# Substitutions in an antibody Fv against a Photobacterium DUF2732 protein

Our target was the DUF2732 domain-containing protein from Photobacterium.

Target sequence: MSSVNKSFNQADGLRSLMKRHECKENVKTHQSMIRLAIVTGQYHEVDPLMDLLEQAQLELESTYFQ

Starting Fv, numbered sequentially along each chain: VH: QVQLQESGPGLVKPSETLSLTCTVSGGSIDIGKYQWGWIRQPPGKGLEWIGSIRGGESTNYNPSLKSRVTISVDTSKNQFSLKMNSMTAADTAVYYCARITRFGDIYDDDKLQRAFRYWGQGTLVTVSS VL: QSALTQPPSVSGAPGQRVAISCTGSSANIGGGGGVHWYQQLPRTAPKLLIYGASIRRSGVPDRFSGSQSGTSASLVITGLQPEDEADYFCQSYDSSTGEYVFGTGTKVTVL

This is the structural model for those sequences.
Amino acid sequence: MSSVNKSFNQADGLRSLMKRHECKENVKTHQSMIRLAIVTGQYHEVDPLMDLLEQAQLELESTYFQ
Amino acid sequence: QVQLQESGPGLVKPSETLSLTCTVSGGSIDIGKYQWGWIRQPPGKGLEWIGSIRGGESTNYNPSLKSRVTISVDTSKNQFSLKMNSMTAADTAVYYCARITRFGDIYDDDKLQRAFRYWGQGTLVTVSS
Amino acid sequence: QSALTQPPSVSGAPGQRVAISCTGSSANIGGGGGVHWYQQLPRTAPKLLIYGASIRRSGVPDRFSGSQSGTSASLVITGLQPEDEADYFCQSYDSSTGEYVFGTGTKVTVL
Repeated sequence: MSSVNKSFNQADGLRSLMKRHECKENVKTHQSMIRLAIVTGQYHEVDPLMDLLEQAQLELESTYFQ
Repeated sequence: QVQLQESGPGLVKPSETLSLTCTVSGGSIDIGKYQWGWIRQPPGKGLEWIGSIRGGESTNYNPSLKSRVTISVDTSKNQFSLKMNSMTAADTAVYYCARITRFGDIYDDDKLQRAFRYWGQGTLVTVSS
Repeated sequence: QSALTQPPSVSGAPGQRVAISCTGSSANIGGGGGVHWYQQLPRTAPKLLIYGASIRRSGVPDRFSGSQSGTSASLVITGLQPEDEADYFCQSYDSSTGEYVFGTGTKVTVL
């Protein structure tokens, strides 16, 4: 019983850290896509990408409070 | 698509309390952790920010109105509300609810910009005896 | 607290260029709060037009452009059209006080 509970707690902790890492990488990806859109002159893509970046940033922020 | 709709009385007597509700559809107040705001516009005049709230966690108010303003969230109804005490004729205005978008560096609050991306259609509140 | 300063009105003939200034301070526009622009057509809610000084909202024609320099900003409309006749507001944020601040508003008239 104690070992199973410890394994669940460790797995939850690891899952939380992996989720945070995934969210950090997602933010970086959208930031890079925006920079690329600007450099390549595809300015019509910037606003949709900014909206997606906000969603990614909010998801990252939530990993610090859940 | 997220939509916002203000509701409440169009007429309020002087010294009474205004109570407005913004109903959010096409999205959840909790899920995105977005910030929500109230803005007003006296007829023929400019825009004035009243206050904002993030998911029921923290509120921020215009200092000139802070003593008589409360913003709250009811997640079960997917609504947020404005309560403003001690209404006067100077408070006659169109009241808007809006969703705030944040962009920039989330780790540097001094460089995090904030704009009102989605607006309700507004509701006129007249303060008259 | 204090509003951002805009000219009360500007006007131009169809096809011309108009510019709307927005003057703030080091506490807001110059302090990292940036500047954002709203178009308000008669009897309608404001609509976000440009944000982050120069990012056009999806669906906004490229004849609308924005820029920021120091504590001031500008919205420029080229190829002015009759449907551009509206009120325009700038907005910023003061992170030290948590205050949102709007400009005084500019009426654009198409002659």

Every structure and binding outcome here was predicted by computer, and none was measured.

## 1. Heavy-chain Y34Q/R114Y

Our first candidate, heavy-chain Y34Q/R114Y, ranked far lower than its parent, the starting design. Tyr34, in CDR-H1, had rested against target Glu54 and Leu58, while Arg114, in CDR-H3, had no steady partner. The candidate could not be placed confidently on the target. Losing the aromatic ring may have cost useful packing, but we could not separate the two substitutions.

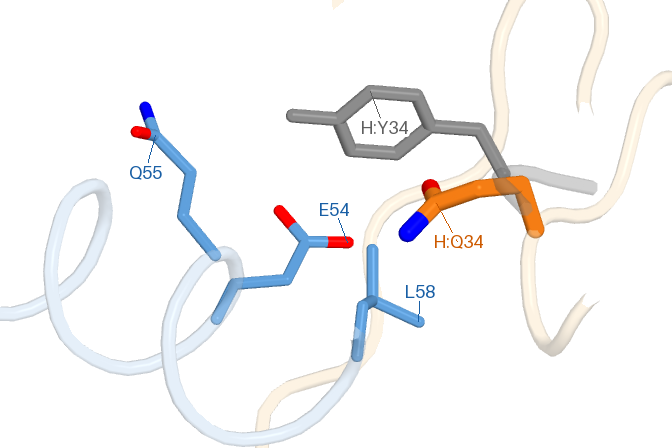
Heavy-chain Y34Q laid onto the parent's pose, with the old side chain gray, the new one orange, and target Glu54, Gln55 and Leu58 blue. In every panel, a dashed line is a polar contact in that particular model; the discussion ignores those that don't recur across predictions.

## 2. Heavy-chain F103Y/R117Q

Within CDR-H3, heavy-chain F103Y/R117Q came out far behind in the prediction. Phe103 had packed against target Met50, and Arg117 had formed a salt bridge with target Asp47 while leaning on Asp51. No reliable binding geometry emerged. Either a hydroxyl beside a greasy methionine or the loss of a positive charge beside two acids could have been responsible.

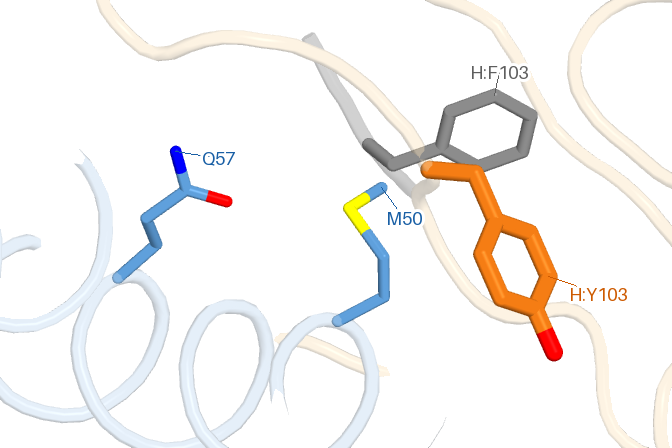
Heavy-chain F103Y laid onto the parent's pose, with target Met50 and Gln57.

## 3. Heavy-chain F103R and light-chain R57N

Pairing heavy-chain F103R with light-chain R57N also gave a far lower ranking. A charged side chain replaced the ring that had covered target Met50, while CDR-L2 lost an arginine that had only grazed target Asp47. The new placement was uncertain, so a preference for nonpolar packing at Met50 remained an inference.

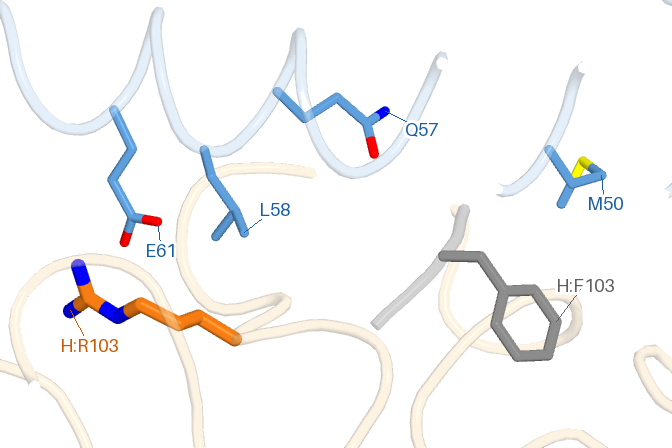
Heavy-chain F103R overlaid on the parent's pose, with target Met50, Gln57, Leu58 and Glu61.

## 4. Heavy-chain I100L/T101Q

Heavy-chain I100L/T101Q finished about level with the parent, which stayed in place. At CDR-H3 position 100, leucine brushed target Glu54 just as isoleucine had. Next door, Thr101 had hydrogen-bonded to that glutamate, and the longer Gln101 packed against it instead. Apparently this hydrogen bond could be exchanged for packing at little cost.

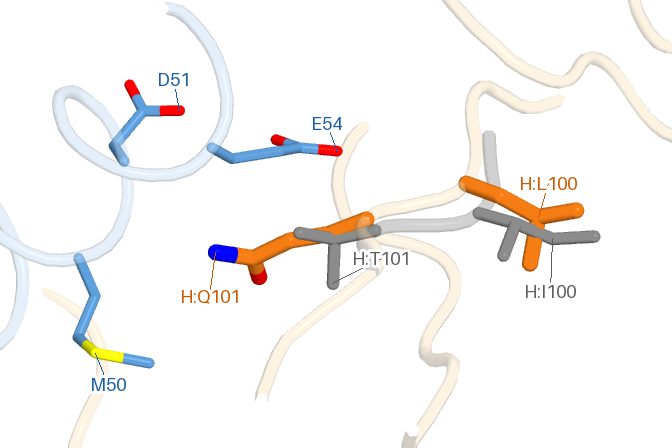
Heavy-chain I100L/T101Q with target Met50, Asp51 and Glu54.

## 5. Heavy-chain G32E/K33R

The ranking hardly moved with heavy-chain G32E/K33R, and the parent was kept. Both original CDR-H1 residues had lightly touched target Leu58. Glu32 found no steady partner, whereas Arg33 made a salt bridge with target Glu59. Meanwhile, heavy-chain Tyr34 lost its packing against target Glu54, as did light-chain Ile55 against target Met50. The gain and the losses may have cancelled.

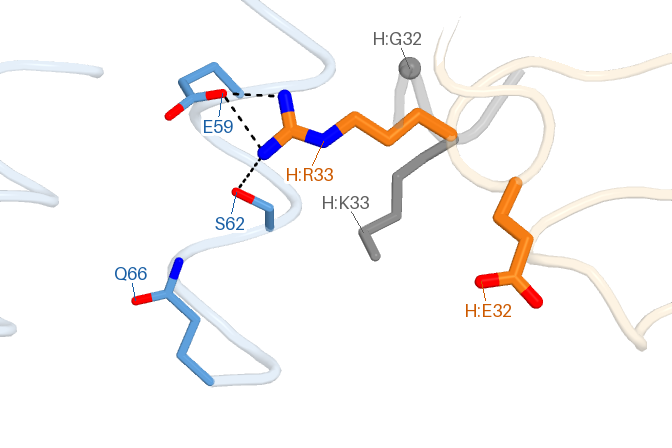
Heavy-chain G32E/K33R with target Glu59, Ser62 and Gln66.

## 6. Heavy-chain Y107R and light-chain S58R

Heavy-chain Y107R with light-chain S58R ranked lower than the parent. Tyr107, in CDR-H3, had only skimmed target Lys24, Leu60 and Tyr64. Ser58, in CDR-L2, had held target Asp47 through backbone and side-chain hydrogen bonds. Arginine might seem a natural partner for aspartate, but it was perhaps too long for that close arrangement. With no dependable structure for the candidate, we could not check.

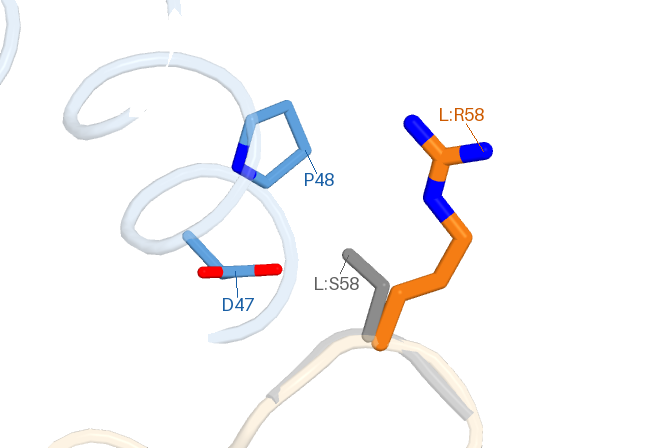
Light-chain S58R laid onto the parent's pose, with target Asp47 and Pro48.

## 7. Heavy-chain G104A/Y107F

Heavy-chain G104A/Y107F came out ahead in the prediction and became the parent. Adding a methyl group and removing a hydroxyl in CDR-H3 shifted the pose. The backbone hydrogen bond from Gly104 to target Gln57 gave way to glancing contacts between Ala104 and target Val27, Gln31, Leu53 and Gln57. Where Tyr107 had made only faint contact, Phe107 packed against target Arg35, whose long, flat-ended side chain can suit an aromatic ring.

Elsewhere, heavy-chain Lys33 and Tyr34 gained hydrogen bonds to target Gln55. At target Glu54, heavy-chain Thr101 traded its hydrogen bond for packing and heavy-chain Arg102 lost a backbone hydrogen bond. Heavy-chain Ile106 also left target Gln57. The benefit may have come from this whole rearrangement, and neither substitution could claim it alone.

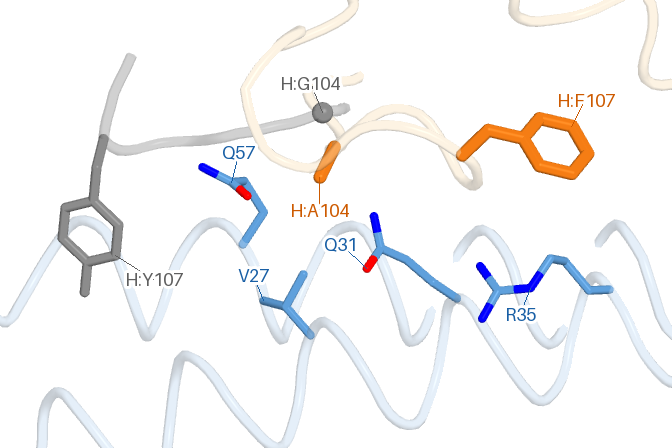
Heavy-chain G104A/Y107F, with the old binder laid onto the new pose beside target Val27, Gln31, Arg35 and Gln57.

## 8. Heavy-chain K33H/F103L

Against the new parent, heavy-chain K33H/F103L ranked lower. Lys33 had hydrogen-bonded to target Gln55 and packed against Leu58, but His33 kept only a faint touch on that leucine. Leu103 preserved the phenylalanine's contacts with target Met50 and Leu53 and added Glu54. The weakened CDR-H1 contacts offered one explanation, although leucine may also have fitted less well than the ring.

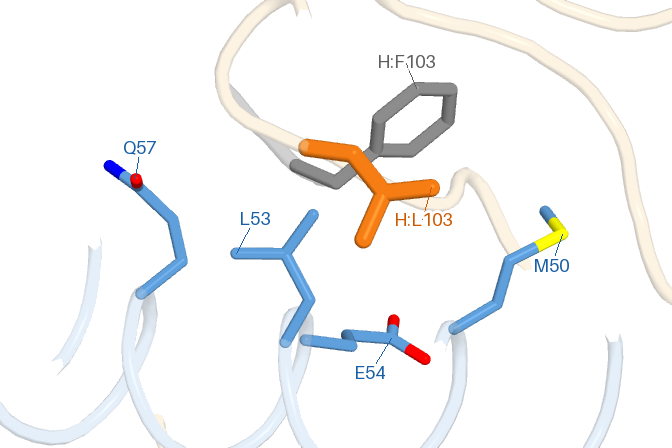
Heavy-chain F103L with target Met50, Leu53, Glu54 and Gln57.

## 9. Light-chain R56K/R57Y

In CDR-L2, light-chain R56K/R57Y fell behind in the prediction. Position 56 merely swapped slight contacts with target Tyr43 and Val46 for one with Asp47. Arg57, however, had by now formed a salt bridge with that aspartate, and neutral Tyr57 could only pack there. Heavy-chain Arg117 also lost packing and a hydrogen bond at target Asp47, while heavy-chain Thr101 returned to hydrogen bonding with target Glu54. Poorer pairing around Asp47 seemed the likeliest cost.

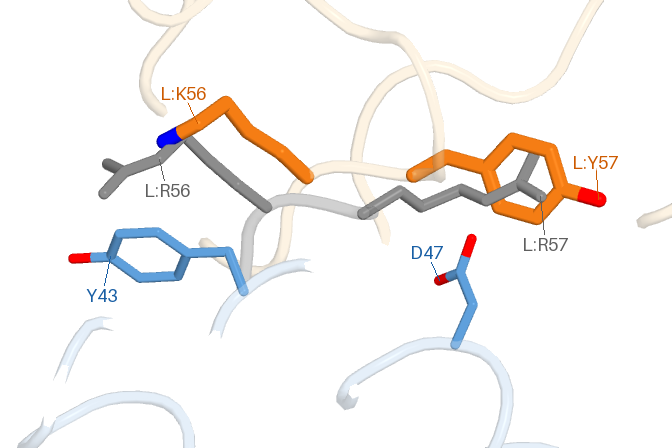
Light-chain R56K/R57Y with target Tyr43 and Asp47.

## 10. Heavy-chain Y34R and light-chain Y51P

Heavy-chain Y34R with light-chain Y51P ranked higher, and both substitutions were carried forward. Tyr34 had packed against target Glu54 and Leu58 and hydrogen-bonded to Gln55. Arg34 kept the leucine contact and made a salt bridge with the glutamate, as befits a hydrocarbon stem with a charged tip. In the light-chain framework, Pro51 lay against target Met50, as the tyrosine had.

Nearby, light-chain Ile55 gained packing against target Met50, and light-chain Arg56 against target Tyr43. Heavy-chain Thr101 switched back to a hydrogen bond with target Glu54, while heavy-chain Lys33 let go of target Gln55 and Leu58. The new charge pair, the added light-chain packing, or both could have explained the advance.

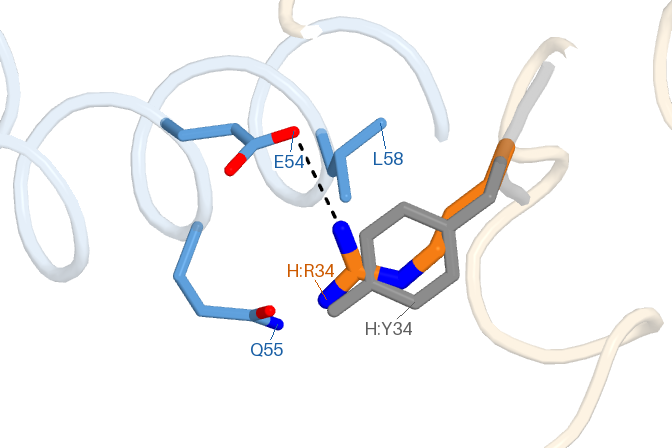
Heavy-chain Y34R with target Glu54, Gln55 and Leu58.

## 11. Heavy-chain R102H/I106Q

The prediction put heavy-chain R102H/I106Q far behind this parent. In CDR-H3, Arg102 had formed a salt bridge with target Glu61. Ile106 had packed against target Ile34 and Arg35, its backbone hydrogen-bonding to the latter. The candidate found no convincing placement. A shorter, mostly neutral histidine probably replaced arginine poorly, and polar glutamine may have suited the nonpolar contact badly.

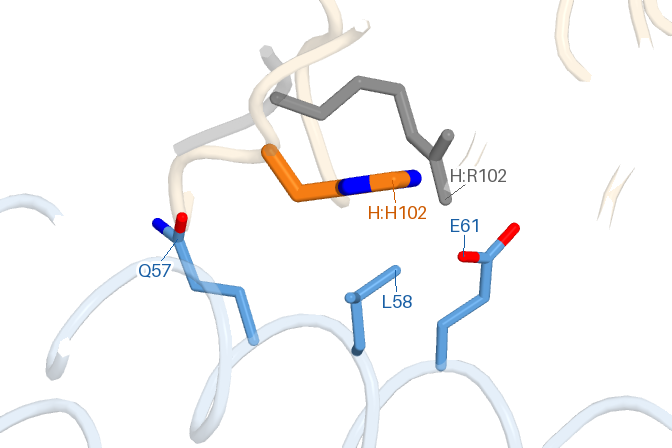
Heavy-chain R102H with target Gln57, Leu58 and Glu61.

## 12. Heavy-chain I106L and light-chain S54N

Next came heavy-chain I106L with light-chain S54N, which ranked lower. Leu106 retained the packing against target Ile34 and Arg35, kept the backbone hydrogen bond, and even reached target Gln31. Position 54, in CDR-L2, had no steady target contact before or after. The contacts did not explain this result.

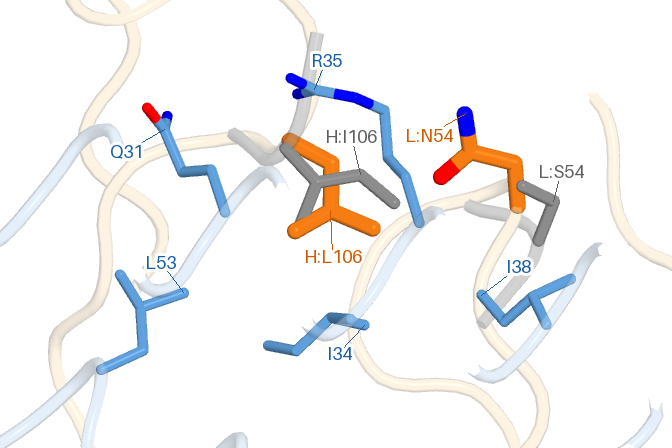
Heavy-chain I106L and light-chain S54N with target Gln31, Ile34, Arg35, Ile38 and Leu53.

## 13. Heavy-chain R102N/I106E

With heavy-chain R102N/I106E, the candidate ranked far lower. Asparagine removed the charge that had paired with target Glu61, and glutamate put an acid where isoleucine had met target Ile34 and Arg35. You might have expected that arginine to welcome an acid, but no trustworthy complex emerged. As with candidate 11, a salt bridge and nonpolar packing may have suffered together.

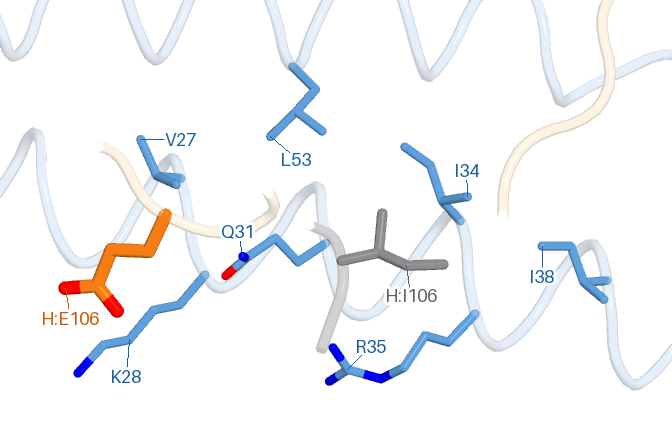
Heavy-chain I106E laid onto the parent's pose, with target residues including Gln31, Ile34 and Arg35.

## 14. Heavy-chain F103L/D105E

Heavy-chain F103L/D105E came out far behind in the prediction. In the parent's CDR-H3, Phe103 had covered target Met50 and Leu53, and the Asp105 backbone had hydrogen-bonded to target Gln31. The candidate's position was unresolved. Leu103 had accompanied a smaller drop in candidate 8, which cast some suspicion on the longer Glu105, but the parents differed too.

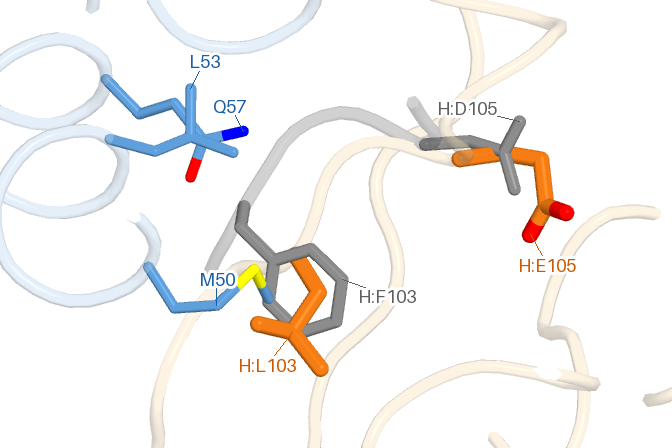
Heavy-chain F103L/D105E with target Met50, Leu53 and Gln57.

## 15. Heavy-chain L112E and light-chain S58M

Combining heavy-chain L112E with light-chain S58M sent the ranking far lower. Leu112, in CDR-H3, had rested on target Gln57. Ser58 had nestled against target His44 and Asp47, hydrogen-bonding to their backbones and that of Tyr43. Methionine had no hydroxyl to offer, and glutamate brought charge to a packing contact. Either could have mattered, though the modelled complex was too uncertain to tell us.

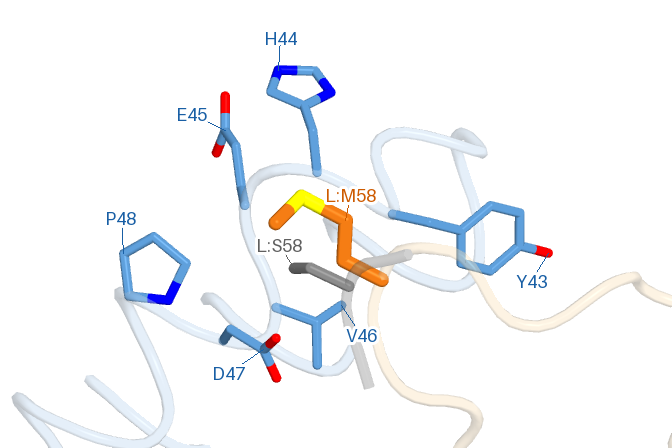
Light-chain S58M with the target stretch from Tyr43 to Pro48.

## 16. Heavy-chain F103M/A104T

Heavy-chain F103M/A104T ranked far below the parent. Met103 still packed against target Met50 and Leu53, and Thr104 hydrogen-bonded to target Gln57, which alanine had only brushed. Other hydrogen bonds appeared, including one from heavy-chain Asp109 to target Gln31. However, target Glu54 lost its salt bridge with heavy-chain Arg34 and its hydrogen bond with heavy-chain Thr101, and light-chain Arg56 came off target Tyr43. The new bonds apparently failed to repay those losses.

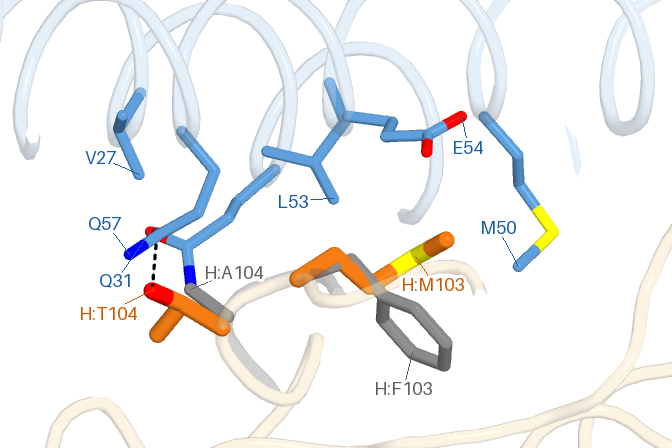
Heavy-chain F103M/A104T with target residues including Met50, Leu53, Glu54 and Gln57.

## 17. Heavy-chain D105L/L112N

The candidate carrying heavy-chain D105L/L112N landed far behind in the prediction. Asp105 had engaged target Gln31 through its backbone, which leucine could in principle have done too, so the aspartate may have helped shape the loop. Asn112 offered less nonpolar surface than the leucine that had met target Gln57. Without a credible pose, both explanations stayed tentative.

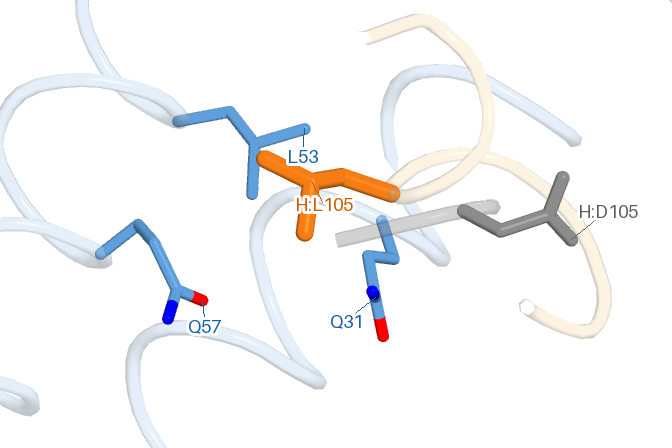
Heavy-chain D105L with target Gln31, Leu53 and Gln57.

## 18. Heavy-chain R54V and light-chain P51T

Heavy-chain R54V with light-chain P51T ranked lower than the parent. Arg54, in CDR-H2, had formed a salt bridge with target Glu61, whereas the short, neutral valine made no steady contact. Thr51 only grazed target Met50, where proline had packed, and light-chain Ile55 lost its packing there too. An added contact between heavy-chain Ile106 and target Gln31 seemingly could not compensate.

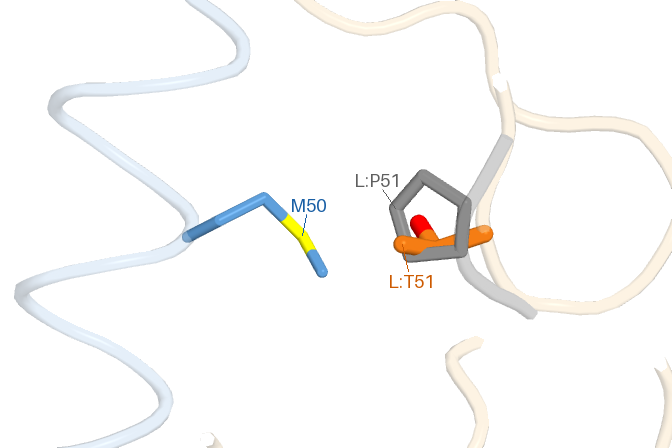
Light-chain P51T with target Met50.

## What the predictions favored

The best design was candidate 10, which carried heavy-chain Y34R/G104A/Y107F and light-chain Y51P. It ranked far higher than the start, with a confidently predicted interface.

Final sequence: VH: QVQLQESGPGLVKPSETLSLTCTVSGGSIDIGKRQWGWIRQPPGKGLEWIGSIRGGESTNYNPSLKSRVTISVDTSKNQFSLKMNSMTAADTAVYYCARITRFADIFDDDKLQRAFRYWGQGTLVTVSS VL: QSALTQPPSVSGAPGQRVAISCTGSSANIGGGGGVHWYQQLPRTAPKLLIPGASIRRSGVPDRFSGSQSGTSASLVITGLQPEDEADYFCQSYDSSTGEYVFGTGTKVTVL

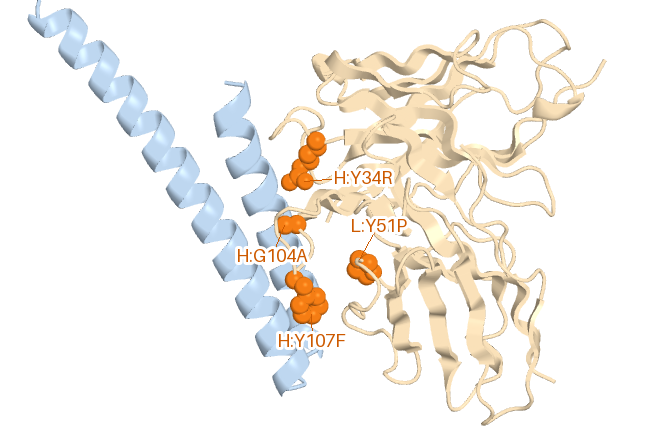
The whole final complex, with the target pale blue, the binder pale orange, and side chains that differ from the start as orange spheres.

So what did this helical target want? First, the predictions favored arginines facing its acids: heavy-chain Arg34 and Arg99 at target Glu54, heavy-chain Arg54 and Arg102 at target Glu61, and light-chain Arg57 at target Asp47.

Second, they favored well-fitted nonpolar packing. Heavy-chain Phe103 and light-chain Pro51 and Ile55 gathered around target Met50. Heavy-chain Ile106 and Phe107 covered the patch at target Ile34 and Arg35, and heavy-chain Leu112 met target Gln57.

Third, they favored compact residues at close approaches: light-chain Ser58 against the target backbone, and heavy-chain Ala104 and Asp105 near target Gln31. Heavy-chain Thr101, hydrogen-bonded to target Glu54, seemed more tolerant, at least in the starting design.

Because substitutions always came in pairs, each preference remained an inference. Still, the predictions argued against removing the salt-bridging arginines, replacing heavy-chain Phe103 even with another nonpolar residue, enlarging light-chain Ser58, or putting polar side chains at heavy-chain positions 106 and 112.